# Nanobody variants against a Pseudomonas syringae monooxygenase

A helical glutamine stands out in this site on the antibiotic biosynthesis monooxygenase of the Pseudomonas syringae group, offering a polar group amid alanines and a valine, near a strand available for backbone pairing. The binder is a 123-residue nanobody.

Target sequence: MNTQVKPIVLIAVLKARPGKEAALKEALLTLVEPSRSEPGNIEYVLFEKSDEAGTFYMRECFEHQAALDAHVATAHYQQFSAAAGELLATPPQLIFLDQVSH

Starting nanobody: EVQLVESGGGLVQPGGSLRLSCAASGFIDSIKVTGWFRQAPGQEREFVALISSKGDYIDYSDSARGRFTISRDNAKNTVYLQMNSLKPEDTGVYFCAATVLVRGGIYTLTTYWGQGTQVTVSS

Computed backbone of the complex, before any changes:
Amino acid sequence: MNTQVKPIVLIAVLKARPGKEAALKEALLTLVEPSRSEPGNIEYVLFEKSDEAGTFYMRECFEHQAALDAHVATAHYQQFSAAAGELLATPPQLIFLDQVSH
Amino acid sequence: EVQLVESGGGLVQPGGSLRLSCAASGFIDSIKVTGWFRQAPGQEREFVALISSKGDYIDYSDSARGRFTISRDNAKNTVYLQMNSLKPEDTGVYFCAATVLVRGGIYTLTTYWGQGTQVTVSS
């Protein structure tokens, strides 16, 4: 039975340049609602690391690889990406996960 | 590393056309999306158009839709922006950008930029 469509689960790590912590937070918050409106998005939740202001984690889940590819291709993601070089200390790190509990 | 070289900019009258090219080299197999952005003096860089590496997803800004066409030639590793019915407000530096998934034990999502090509629409 070939009924399995494996969701794509990841955490994106986003670290602000010194002095850009608030600007990065604002930009990331602006990204949340448009990303949740994407047809293949299951989850898009922003966290800030409790003991390190300016370090953010985005918990993301997409229906399949094509949905993640579509997310990256959206105008709202690409507009964020255009500003990201001035805000981020390093490129976003993506930690892909396999769900082991249900 | 990915290198991007834009070409095709120039001076054109209102209503004219230009075709921009973005040639990619280096580690190009990891490119997921290629897009065009533009920046007028004193303005923030704004999205114009994008195309996925497979060509199955294309999008445009509202100002570009209906006038501009993005396309790709995989044999040349080149993305094109055909700009028709150009207006003075289209004036700016046009940048090519490639969004790349990079692996090295962990995954990172990196955007590489070209140096830009000037487009001037003036009578």

All structures and changes in binding are computational predictions, unconfirmed by measurement. Numbering runs sequentially along each chain and follows no antibody scheme. Each step changes the reference, meaning the best nanobody so far.

## Step 1: valine 33 to glutamine

Val33 in CDR1 rests against target Val72 and Ala73. Following its change to glutamine, predicted affinity decreases sharply relative to the starting design. No reliable bound arrangement emerges, possibly because a longer, polar side chain suits this nonpolar patch poorly. Valine stays.

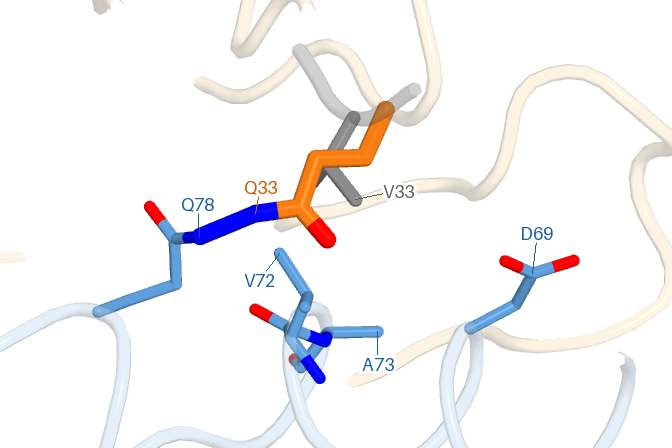
Valine 33 to glutamine, with the old side chain gray, the new one orange, and target Asp69, Val72, Ala73 and Gln78 blue. Here and below, any dashes link polar atoms that lie close in one sampled model; the text follows the consensus of the predictions, so the two can differ.

## Step 2: isoleucine 58 to threonine and leucine 109 to isoleucine

Ile58 in CDR2 has no persistent target contact. Leu109 in CDR3 lies against target Tyr77 and Leu94 and shares a backbone hydrogen bond with Pro92. Predicted affinity following both changes turns out higher, and the pair enters the reference.

Ile109 keeps those contacts and adds packing against target Val72 and Pro92, while Thr58 stays uninvolved. Binder Phe47 loses target Gln79, and binder Thr111 loses its hydrogen bond to target Ser81. A better fit of isoleucine between helix and strand is plausible, but neither change is isolated.

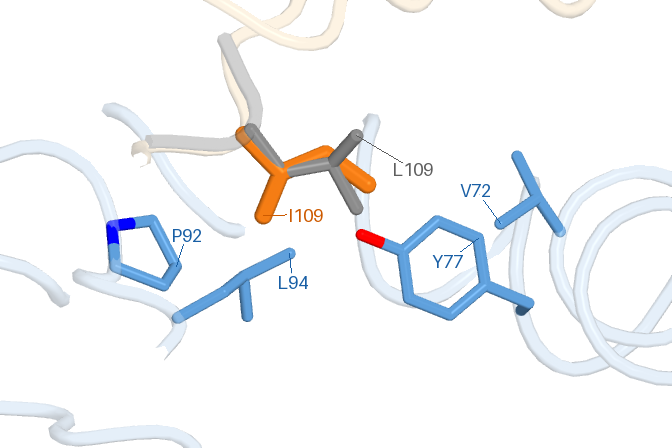
Leucine 109 to isoleucine, with target Val72, Tyr77, Pro92 and Leu94.

## Step 3: threonine 99 to glutamate

Thr99 in CDR3 touches target Val72 and hydrogen-bonds to the helical glutamine, Gln78. When glutamate is introduced, predicted binding is greatly weakened, and the change is dropped. The complex cannot be modelled with confidence; this position probably lacks room for a longer side chain or a partner for its charge.

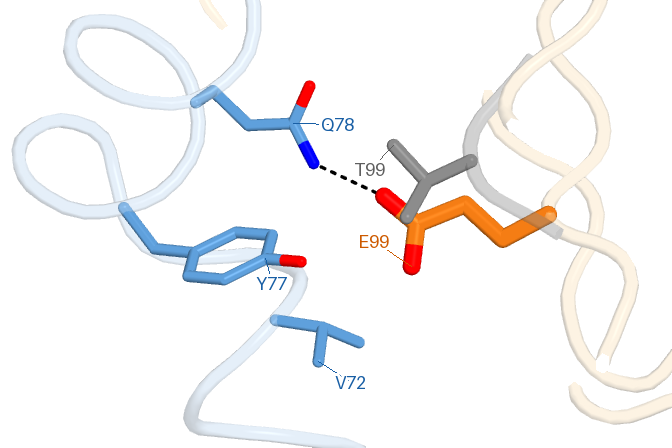
Threonine 99 to glutamate, with target Val72, Tyr77 and Gln78.

## Step 4: tyrosine 107 and isoleucine 109 to phenylalanine

In CDR3, Tyr107 pairs its backbone with target Leu94 and contacts Leu94 and Phe96, while Ile109 sits among target Val72, Tyr77, Pro92 and Leu94. Carrying both phenylalanines, the binder is predicted to interact more weakly than the reference, which stands. Its placement becomes uncertain. A ring at 109 may crowd the interface, although the lost hydroxyl at 107 could also matter.

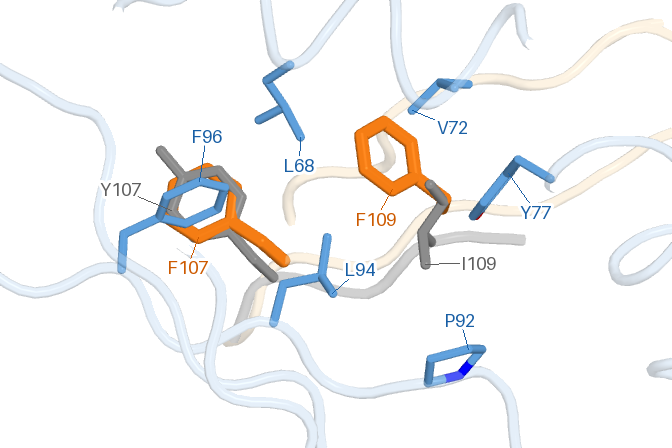
Tyrosine 107 and isoleucine 109 to phenylalanine, with target Val72, Tyr77, Pro92, Leu94 and Phe96.

## Step 5: valine 100 to alanine

Val100 in CDR3 makes no lasting contact with the target. Following its change to alanine, predicted affinity is maintained. Ala100 is similarly uninvolved, which likely explains the tolerance, although binder Phe47 regains target Gln79. The reference keeps valine.

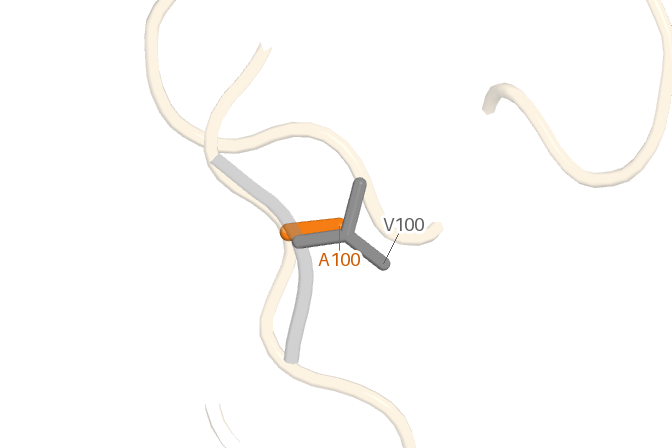
Valine 100 to alanine, with no target residue close enough to draw.

## Step 6: aspartate 59 to leucine

Asp59 in CDR2 only grazes target Ala75. Computed affinity with leucine here turns out essentially unchanged. Leu59 settles against target Thr74 and Ala75, but binder Val33 loses target Val72 and binder Ile109 loses target Tyr77. These gains and losses may cancel, and the change is not kept.

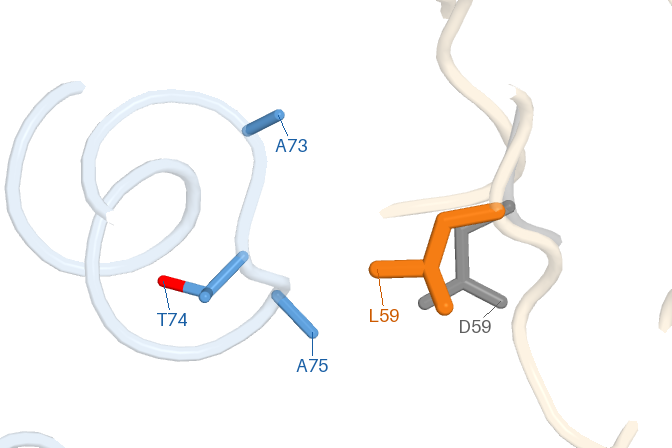
Aspartate 59 to leucine, with target Ala73, Thr74 and Ala75.

## Step 7: threonine 111 to arginine

Thr111 in CDR3 makes marginal contact with target Ser81. When arginine is introduced, modelled binding is severely weakened, so threonine stays. No dependable complex is obtained. The long, charged side chain may be hard to accommodate against this uncharged stretch of helix.

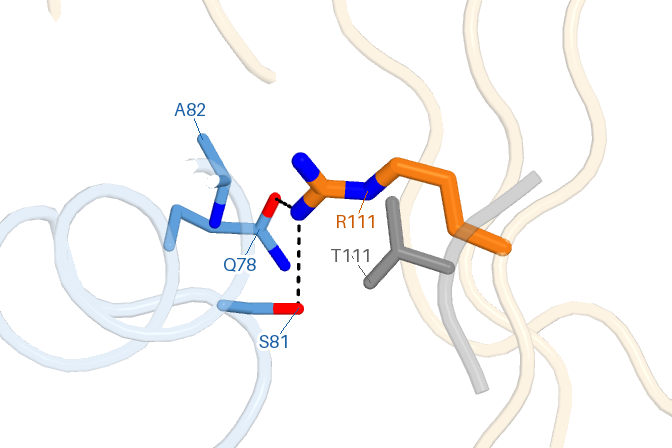
Threonine 111 to arginine, with target Gln78, Ser81 and Ala82.

## Step 8: tyrosine 107 to valine

Binder Tyr107 leans on target Leu94 and Phe96, with a backbone hydrogen bond to Leu94. Carrying valine, the binder forms a stronger predicted interaction and becomes the reference.

Val107 keeps both the bond and the packing with target Leu94 but gives up Phe96, while binder Phe47 gains target Gln78. Valine favors an extended backbone, so it may support the strand pairing. The aromatic contact appears dispensable.

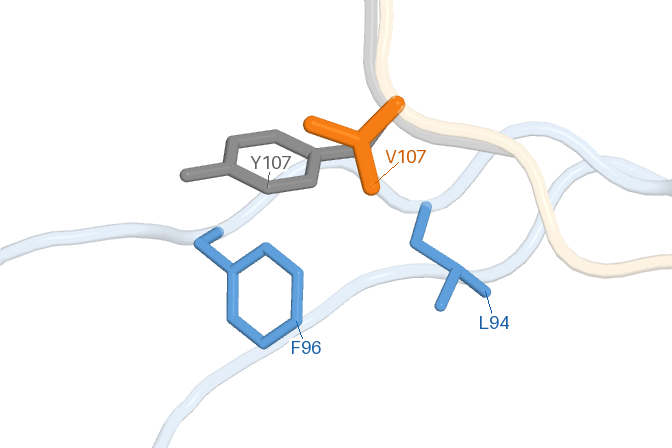
Tyrosine 107 to valine, with target Leu94 and Phe96.

## Step 9: threonine 99 to tyrosine and leucine 101 to valine

In CDR3, Thr99 engages target Val72 and Gln78, and Leu101 brushes target Leu94. Following both changes, predicted affinity decreases steeply, and neither is kept. The binder finds no well-defined placement. Crowding by tyrosine would agree with the glutamate result, but a contribution from Val101 cannot be excluded.

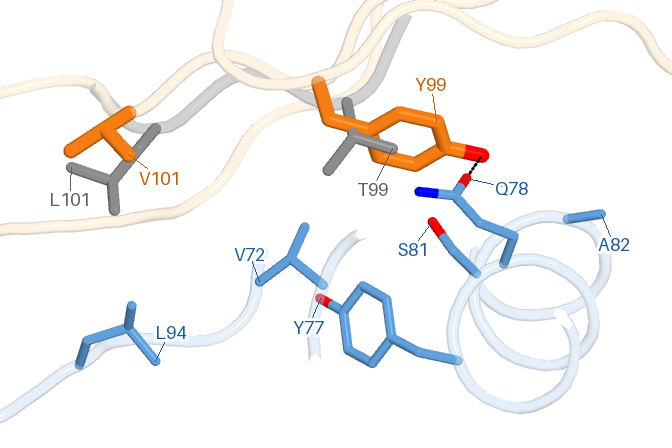
Threonine 99 to tyrosine and leucine 101 to valine, with target Val72, Tyr77, Gln78 and Leu94.

## Step 10: serine 52 to asparagine

Ser52 in CDR2 has no consistent partner on the target. Predicted affinity with asparagine turns out higher, and the change joins the reference. Asn52 makes no stable contact either, and a backbone hydrogen bond between binder Arg45 and target Gln79 disappears. The contacts do not explain this gain.

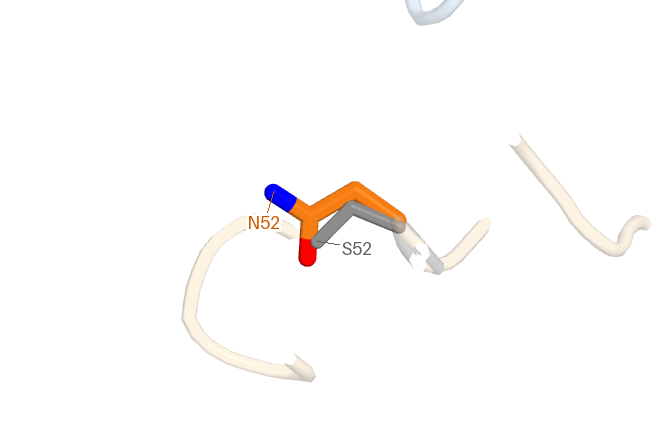
Serine 52 to asparagine, with no target residue near enough to show.

## Step 11: valine 100 to alanine

Binder Val100 still lacks a regular target contact in a reference that now includes Val107 and Asn52. When alanine is introduced, predicted binding is left essentially unchanged. Ala100 gains no contact, again suggesting that this side chain contributes little. Valine is retained.

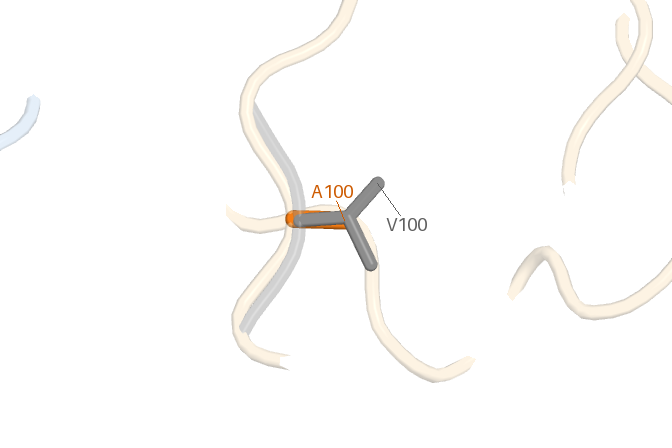
Valine 100 to alanine, with no target residue within drawing range.

## Step 12: threonine 99 to isoleucine

Binder Thr99 combines packing against target Val72 with a hydrogen bond to Gln78. Carrying isoleucine, the binder is expected to interact far more weakly than the reference, which stands. No convincing bound structure results. Isoleucine preserves threonine's branching but is larger and has no hydroxyl, so small size, hydrogen bonding or both probably matter.

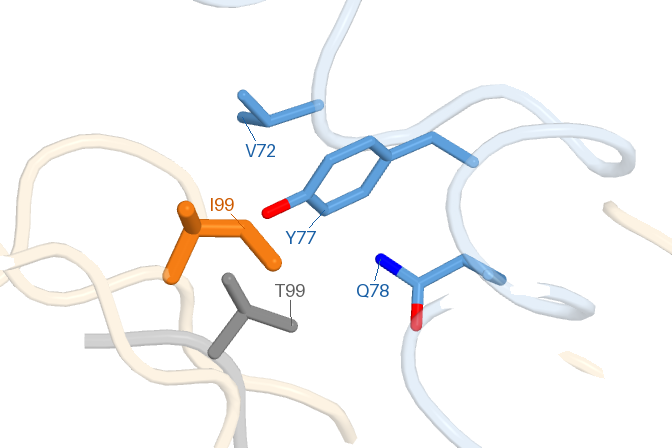
Threonine 99 to isoleucine, with target Val72, Tyr77 and Gln78.

## Step 13: valine 33 to isoleucine and threonine 99 to tyrosine

Binder Val33 now contacts target Val72, Ala73 and Gln78, sharing Val72 and Gln78 with binder Thr99. Following both changes, computed affinity decreases greatly, and the pair is discarded. The binding geometry is unresolved. Both side chains grow against the same patch, which suggests crowding, though their separate effects are unknown.

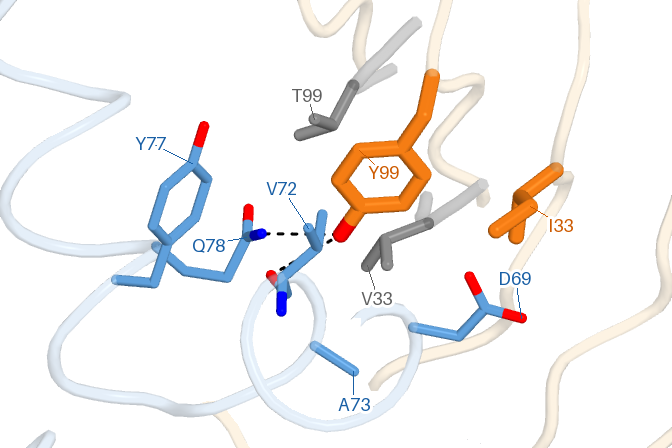
Valine 33 to isoleucine and threonine 99 to tyrosine, with target Val72, Ala73, Tyr77 and Gln78.

## Step 14: isoleucine 106 to glutamate

Ile106 in CDR3 lies alongside target Gln93. Predicted affinity with glutamate turns out about the same. Glu106 holds the same contact, suggesting a position exposed enough for a charge to remain solvated. The reference keeps isoleucine.

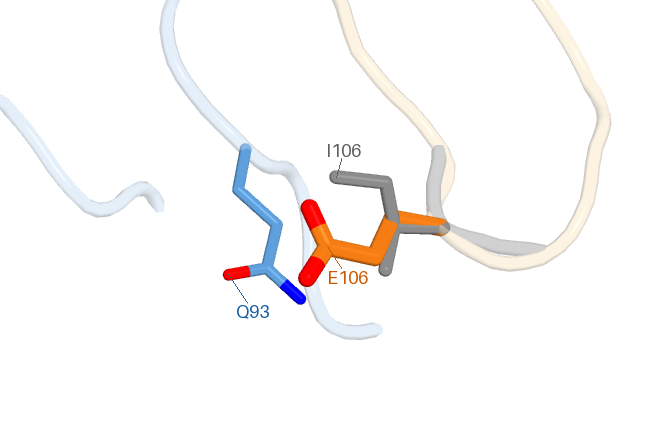
Isoleucine 106 to glutamate, with target Gln93.

## Step 15: tyrosine 57 to isoleucine and threonine 111 to leucine

Tyr57 in CDR2 rests on target Ala73, and Thr111 in CDR3 scarcely reaches target Ser81. When both changes are introduced, predicted binding is improved, and this variant becomes the reference.

Ile57 covers target Ala70 as well as Ala73, and Leu111 fits against target Ser81 and Ala82. Aliphatic side chains plausibly suit these shallow, alanine-bearing surfaces, and leucine offers reach without the charge of the arginine tried earlier. Either change, or both, could account for the gain.

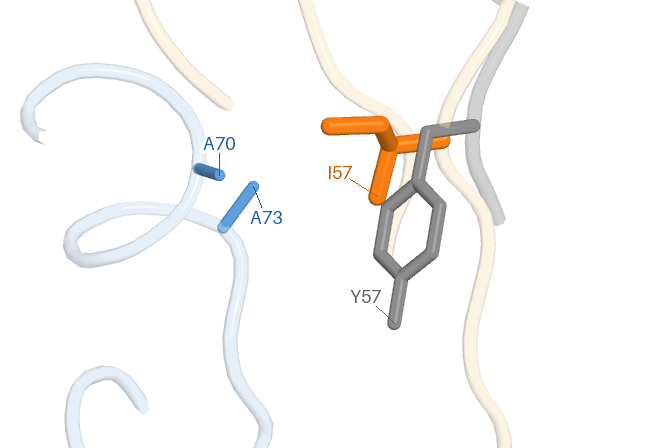
Tyrosine 57 to isoleucine, with target Ala70 and Ala73.

## Step 16: asparagine 52 to histidine and threonine 108 to aspartate

Asn52 in CDR2 now lightly touches target Ala73, and Thr108 in CDR3 sits against target Pro92. Carrying both changes, the binder forms a weaker predicted interaction than the reference, and neither is adopted.

His52 contacts target Asp69 and Ala73, Asp108 meets target Pro91 instead of Pro92, and binder Lys54 gains a salt bridge with target Asp69. These additions evidently do not suffice. A carboxylate beside nonpolar prolines may be costly, but the histidine could also be responsible.

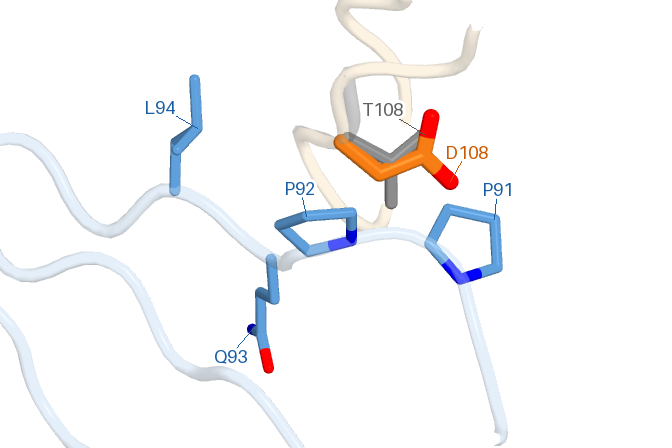
Threonine 108 to aspartate, with target Pro91, Pro92, Gln93 and Leu94.

## Step 17: valine 33 to leucine and leucine 50 to lysine

Val33 in CDR1 meets target Val72, Ala73 and Gln78, and Leu50 in CDR2 covers target Ala73 and Thr74. Following both changes, predicted affinity decreases drastically, leaving the reference in place. The model gives no trustworthy placement. Extra bulk at 33, a buried charge at 50, or both may disrupt the close packing.

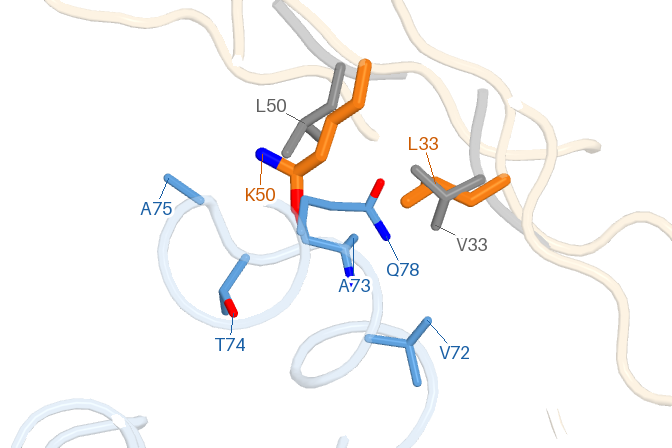
Valine 33 to leucine and leucine 50 to lysine, with target Val72, Ala73, Thr74 and Gln78.

## The resulting design

The best design overall is that of step 15, predicted to bind far better than the start. It carries serine 52 to asparagine, tyrosine 57 to isoleucine, isoleucine 58 to threonine, tyrosine 107 to valine, leucine 109 to isoleucine and threonine 111 to leucine.

Final sequence: EVQLVESGGGLVQPGGSLRLSCAASGFIDSIKVTGWFRQAPGQEREFVALINSKGDITDYSDSARGRFTISRDNAKNTVYLQMNSLKPEDTGVYFCAATVLVRGGIVTITLYWGQGTQVTVSS

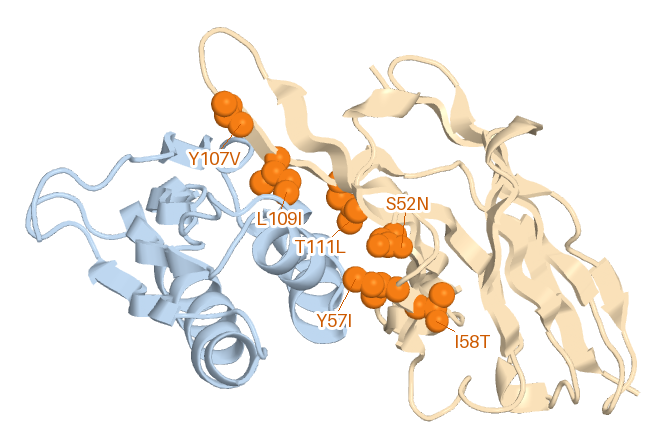
The whole final complex, with the target pale blue, the binder pale orange and side chains that differ from the start as orange spheres.

## What the target wants from a binder

Around target Val72 and Gln78, the predictions favor compact side chains: threonine at binder position 99, which both packs and hydrogen-bonds, and valine at 33. Along target Pro92 to Leu94, they favor backbone pairing by CDR3 with branched aliphatic residues, namely valine at 107 and, on the evidence of a paired change, isoleucine at 109.

Over the target's alanines, the favored design places nonpolar groups: Leu50, the jointly introduced Ile57 and Leu111, and the framework aromatics Phe37, Phe47 and Trp113, which are never varied. Asparagine is favored at binder position 52 for no evident structural reason, while 59, 100 and 106 tolerate the changes tried without benefit.

The predictions argue against glutamate or isoleucine at binder position 99, glutamine at 33 and arginine at 111. Tyrosine at 99, larger aliphatic residues at 33, lysine at 50, aspartate at 108 and phenylalanine at 109 are also suspect, although each appears only in paired changes. Overall, the predictions favor a snug, largely nonpolar face that keeps its hydrogen bonds to target Gln78, Pro92 and Leu94 and avoids added bulk or charge at its center.